The surface covered by this nanobody was mostly helical, with exposed hydrophobic side chains among charged ones and a patch of strand alongside. It belonged to the addiction module toxin RelE from the Parcubacteria group.

Target: MRKIFPTGTFCRDVKRIVRRKRDISALYEIIEYLRIGKDIRLTSRPHKLQGKYEGCWECHIESDWILVWEYEDGGIVLARTGSHADLFE

Starting nanobody: QVQLVESGGGLVQAGGSLRLSCGASGTTSNFFYMGWYRQASGKQRELVASIYRDTIIVYADSVKGRFTISRDNAKNTVYLQMNSLKPEDTAVYYCKAMRREGYGNYAYWGQGTQVTVSS

Computed backbone of the complex, before any changes:
Amino acid sequence: MRKIFPTGTFCRDVKRIVRRKRDISALYEIIEYLRIGKDIRLTSRPHKLQGKYEGCWECHIESDWILVWEYEDGGIVLARTGSHADLFE
Amino acid sequence: QVQLVESGGGLVQAGGSLRLSCGASGTTSNFFYMGWYRQASGKQRELVASIYRDTIIVYADSVKGRFTISRDNAKNTVYLQMNSLKPEDTAVYYCKAMRREGYGNYAYWGQGTQVTVSS
């Protein structure tokens, strides 16, 4: 089991997702899998990021909805969530 | 079998307060996600407030500062304290909860409770 550390930026990102009427429970389902160390490779296509978010991982929650996190000191830092445009453009 | 039951709805004057409760029957497991949603007549259902375990709380902008979500893990109960109610808060309020069961996640919805705020 890992600790979950949401950043202020992540919390602002979630508010944007709520304004767009997307179901944030889908996001927390994946976060719960990360917390317990469940393998999400087949469902969410996790991979390491380069460039802007080097050292972070990303995965897919739903169509055009990604989660970005980083592993630190036995925990998980939730960095960002949203569309590709939200996070990289 | 898990069932969610909402209570605490009713008719209240603008500026008033209500406290909604949503309890889970069928025992035992802690939910990792609990949330309140509402649907006004002719509109899409929207998130009002949610809590992921004890770490992440989210409010809709329209209720921030007026509503407070909380949970009692021992009772598998989530609460919504609604203060400074406005006619725009009139809706059916639903609770949603999610838990892990074996290798799967399961979502449960209550049947809803009506909140009506009169001017």

Residues are numbered sequentially along each chain, not by an antibody scheme. Each round mutated the working design, meaning the best nanobody so far. Every structure and outcome came from computation, not experiment.

## Round 1

Once Tyr52 to Gln and Asn105 to Lys were in place, predicted binding was far looser. Tyr52 had touched target Tyr28 and Ile31 and hydrogen-bonded to target Glu32, while Asn105 had hydrogen-bonded to target Glu29 and Tyr33. The variant could not be placed reliably, and this round could not apportion the blame.

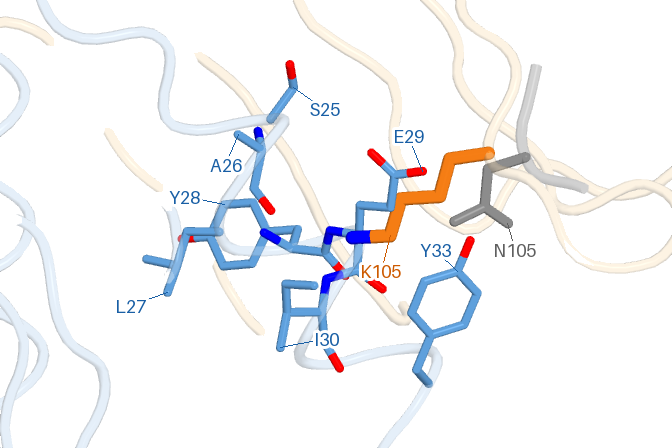
Asn105 to Lys, overlaid on the earlier pose near target Glu29 and Tyr33, with the old side chain gray, the new orange and target residues blue. Throughout, dashed lines are the polar contacts of just the one model drawn; the description keeps to bonds found in a majority of the models.

## Round 2

Phe32 to Lys, in CDR1, was flagged for a large drop in predicted affinity. The ring had rested against target Glu29 and Glu32. Lysine might seem suited to those acids, but no dependable binding mode emerged, suggesting that ring packing mattered more than charge.

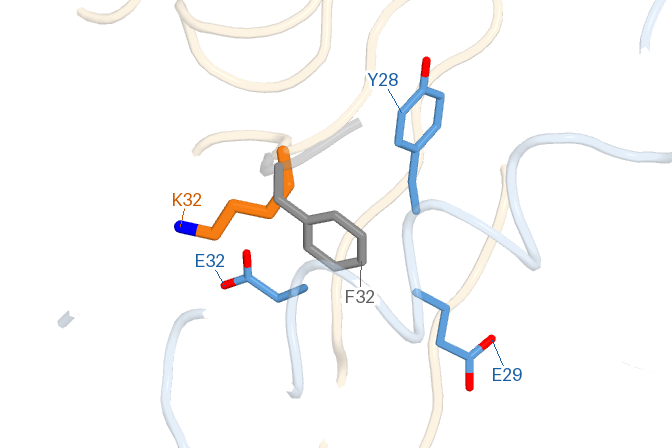
Phe32 to Lys beside target Tyr28, Glu29 and Glu32.

## Round 3

The Tyr52 to His form was predicted to perform far worse than the working design. Its placement was uncertain, but the smaller ring probably could not both cover target Tyr28 and Ile31 and reach target Glu32 from CDR2.

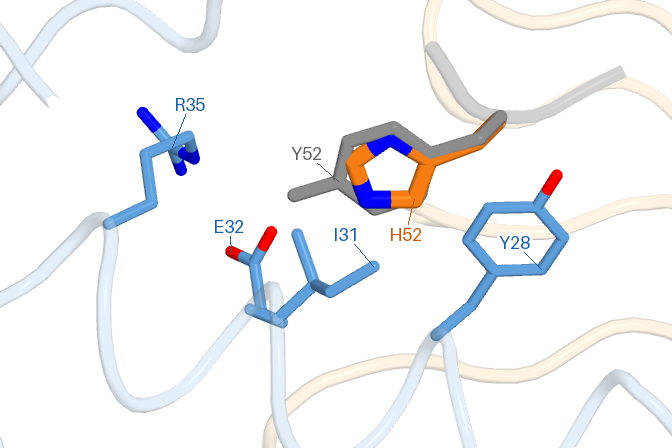
Tyr52 to His among target Tyr28, Ile31, Glu32 and Arg35.

## Round 4

Predicted affinity for Lys96 to Arg, in CDR3, stayed about the same. Both positive side chains made a salt bridge with target Asp23 and a hydrogen bond to target Ser25, so arginine apparently added nothing. Lysine remained.

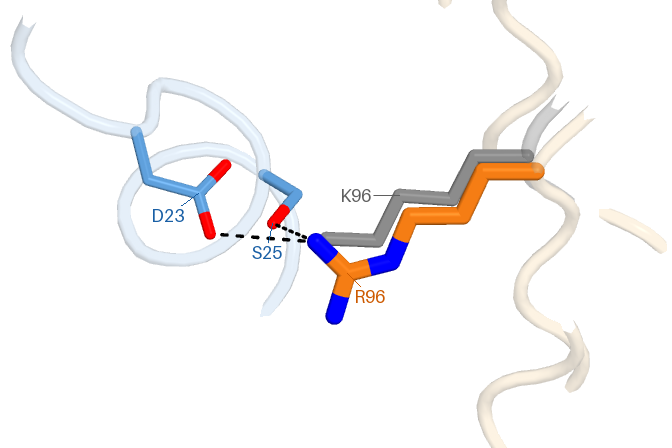
Lys96 to Arg beside target Asp23 and Ser25.

## Round 5

With Phe32 to Tyr and Met98 to Ile, the variant was expected to bind about as well as the working design. Tyrosine preserved the ring's packing on target Glu29 and Glu32. In CDR3, isoleucine kept methionine's contact with target Glu29 but not Ser25, and binder Asn105 lost its hydrogen bond to that glutamate. Neither mutation was kept.

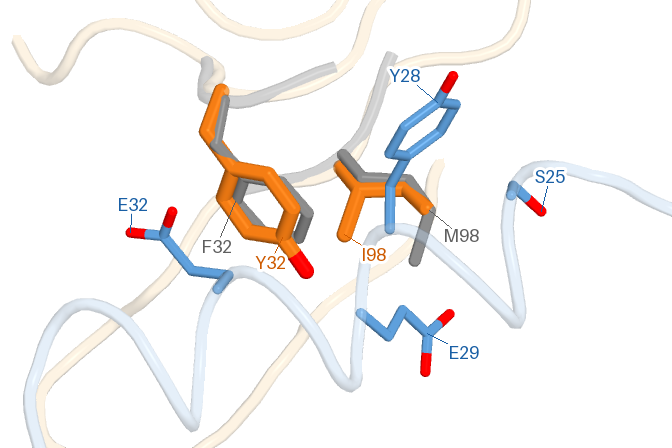
Phe32 to Tyr and Met98 to Ile near target Ser25, Glu29 and Glu32.

## Round 6

Once Val58 to Tyr was introduced in CDR2, the nanobody was predicted to bind more tightly, and this became the working design. Valine had touched target Val14 and Ile24; tyrosine lay against target Lys15 and Val18. A broad ring can cover lysine's hydrocarbon stem, which may have outweighed losing the salt bridge between binder Asp61 and target Arg19.

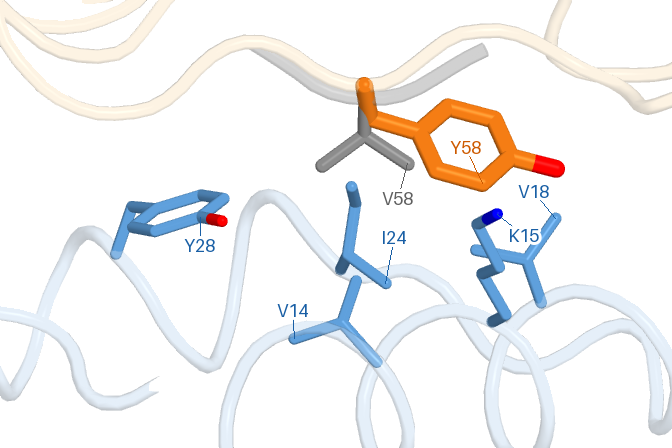
Val58 to Tyr among target Val14, Lys15, Val18 and Ile24.

## Round 7

Ile56 to Val with Asn105 to Val registered a fall in predicted affinity. Shortening CDR2 residue 56 removed steady contact with target Pro6 and Tyr28, although binder Thr55 picked up the proline. Val105 still met target Glu29 and Tyr33 but could not hydrogen-bond to the latter. Either loss could have been responsible.

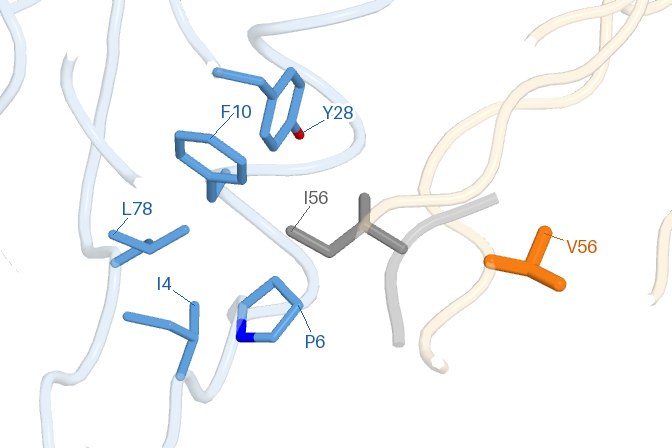
Ile56 to Val near target Pro6 and Tyr28.

## Round 8

The Phe32 to Glu form performed far worse than the working design in the predictions. The new side chain lost contact with target Glu29 and put a negative charge beside target Glu32, probably adding repulsion to the loss of the ring.

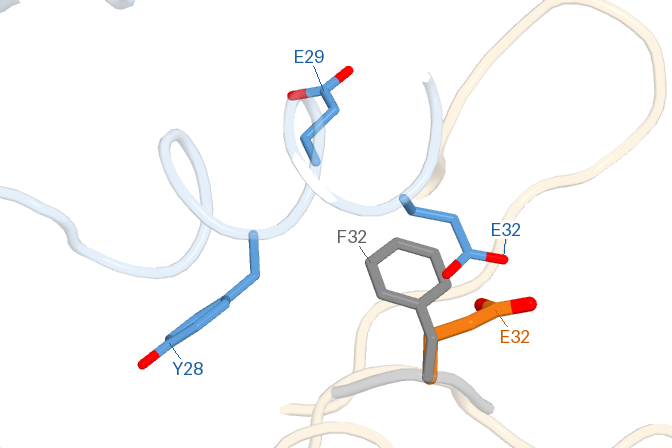
Phe32 to Glu beside target Tyr28, Glu29 and Glu32.

## Round 9

With Thr55 to Ile and Tyr103 to Leu, predicted affinity went up, and both were carried forward. In CDR2, threonine had only grazed target Ile4 and Pro6, whereas isoleucine settled against that hydrophobic pair. CDR3 residue 103 kept its backbone hydrogen bond to target Lys38, and binder Tyr33 gained contact with target Ile24. The added packing offered a plausible explanation, but neither mutation was tested alone.

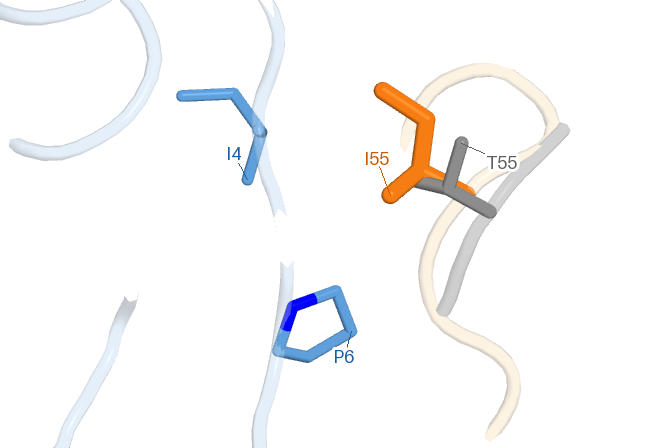
Thr55 to Ile beside target Ile4 and Pro6.

## Round 10

Versus the working design, the Tyr33 to Leu variant was predicted to be the stronger binder, and it took over. This CDR1 residue retained target Ser25 and Tyr28 but gave up Ile24, while binder Arg100 came near the similarly charged target Lys38. Those contacts did not explain the gain.

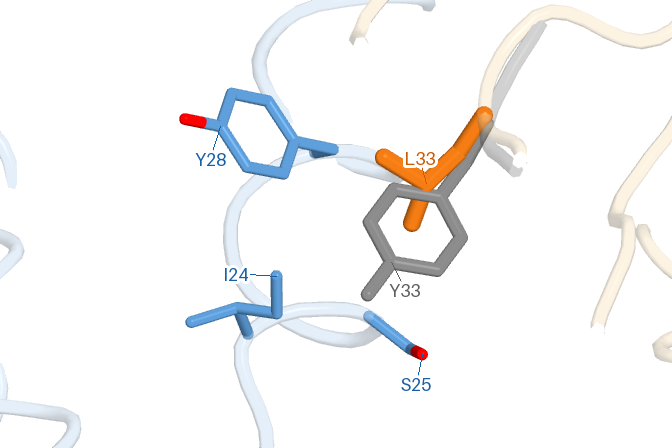
Binder Tyr33 to Leu near target Ile24, Ser25 and Tyr28.

## Round 11

Once Tyr58 to Arg was made, modelled binding was far looser. Arginine traded the ring's contacts with target Lys15 and Val18 for target Val14 and a hydrogen bond to the backbone of target Cys11. Binder Met98 also lost target Ser25. Positive charge may have been unwelcome on this already basic helix.

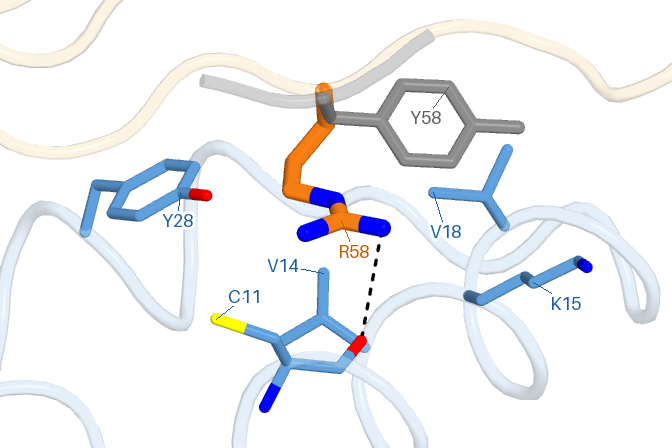
Tyr58 to Arg among target Cys11, Val14, Lys15 and Val18.

## Round 12

Asn105 to Lys, now alone, was flagged for a steep decline in predicted affinity. Lysine formed a salt bridge with target Glu29 but surrendered both packing and hydrogen bonding with target Tyr33. The charge pair was apparently a poor substitute.

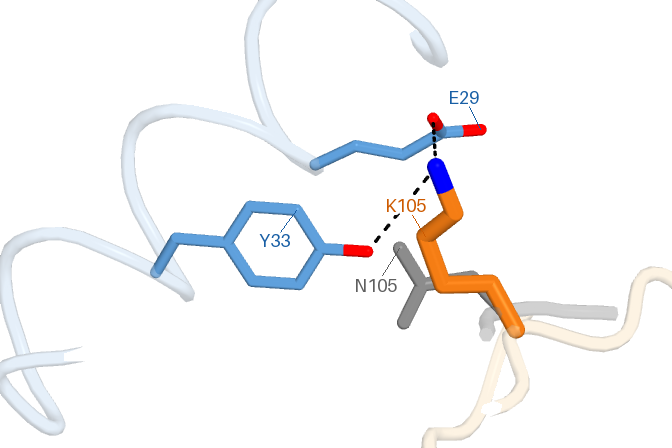
Asn105 to Lys beside target Glu29 and Tyr33.

## Round 13

The Ile56 to Thr form was computed to perform worse than the working design. Threonine held on to target Tyr28 but lost Pro6, suggesting that a smaller, more polar side chain could not span this hydrophobic patch.

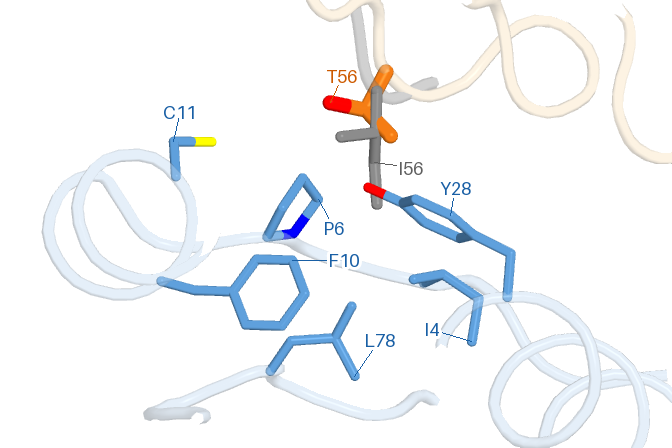
Ile56 to Thr near target Pro6, Phe10 and Tyr28.

## Round 14

Predicted affinity for Ile56 to Glu went down sharply. There was no trustworthy arrangement to inspect, but burying a charge where isoleucine had met target Pro6 and Tyr28 would probably have been costly.

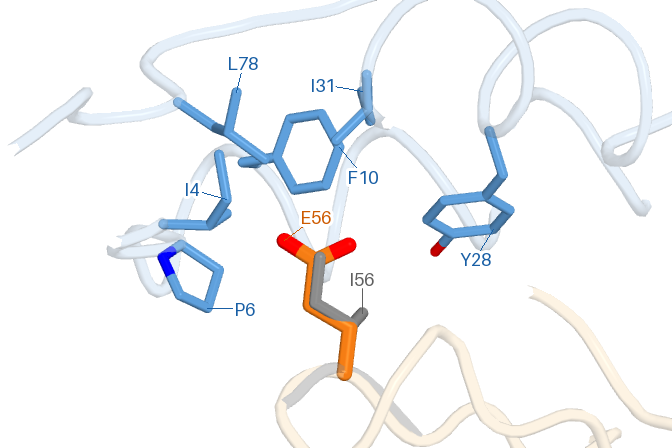
Ile56 to Glu, overlaid on the earlier pose near target Pro6, Phe10 and Tyr28.

## Round 15

Versus the working design, the Tyr52 to Trp variant was expected to be much the weaker binder. Tryptophan kept target Tyr28 and Ile31 and added Ile4 and Arg35, but lost the hydrogen bond to target Glu32. Binder Ile55 also lost target Ile4, so the larger ring may have crowded its neighbour.

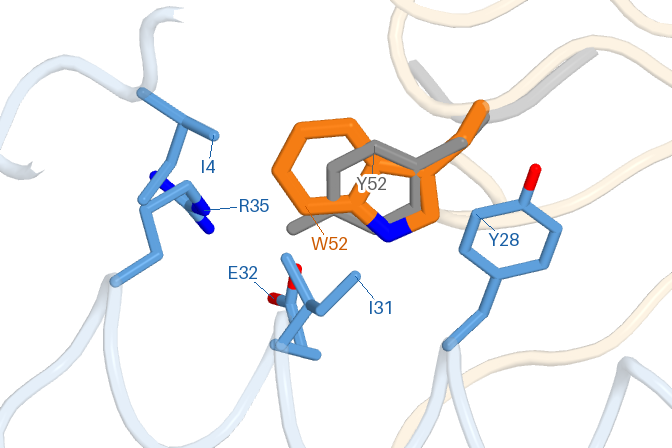
Tyr52 to Trp among target Ile4, Tyr28, Ile31, Glu32 and Arg35.

## Round 16

Once Leu33 to Val and Asn105 to Phe were in place, predicted binding was looser. Valine kept target Tyr28 but lost Ser25. Phenylalanine added contact with target Glu32 but forfeited the hydrogen bond to target Tyr33.

Elsewhere, binder Ser50 gained a hydrogen bond to target Tyr28 and binder Tyr58 reached target Ile24, while binder Leu47 left target Val18 and binder Lys96 lost its salt bridge to target Asp23. No single cause could be isolated.

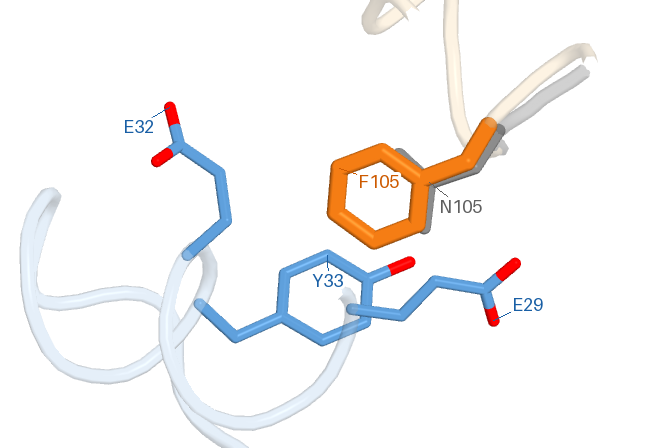
Asn105 to Phe beside target Glu29, Glu32 and Tyr33.

## What this target wants

The best design combined Tyr33 to Leu, Thr55 to Ile, Val58 to Tyr and Tyr103 to Leu, and was predicted to bind far better than the starting nanobody.

Final nanobody: QVQLVESGGGLVQAGGSLRLSCGASGTTSNFFLMGWYRQASGKQRELVASIYRDIIIYYADSVKGRFTISRDNAKNTVYLQMNSLKPEDTAVYYCKAMRREGLGNYAYWGQGTQVTVSS

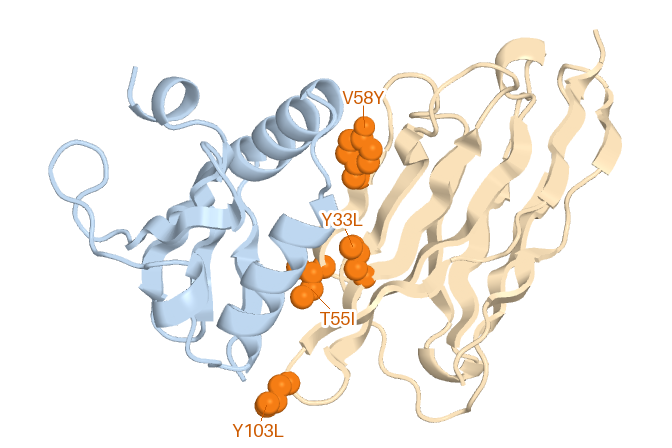
The final complex, with the target pale blue, the binder pale orange and the mutated side chains as orange spheres.

The predictions favored hydrophobic coverage from CDR2: isoleucines at 55 and 56 over target Ile4, Pro6 and Tyr28, and tyrosine at 58 against target Lys15 and Val18. Ile55, however, shared its credit with binder Leu103. At 52 they preferred tyrosine, which combined packing with a hydrogen bond to target Glu32.

In CDR1, they favored phenylalanine or tyrosine at 32 and leucine at 33. In CDR3, they accepted lysine or arginine at 96 opposite target Asp23, and preferred asparagine at 105, hydrogen-bonded to target Tyr33.

They argued against either charge at binder position 32, a smaller or acidic residue at 56, arginine at 58, and histidine or tryptophan at 52. They also disfavored lysine at 105, even though it offered a new salt bridge.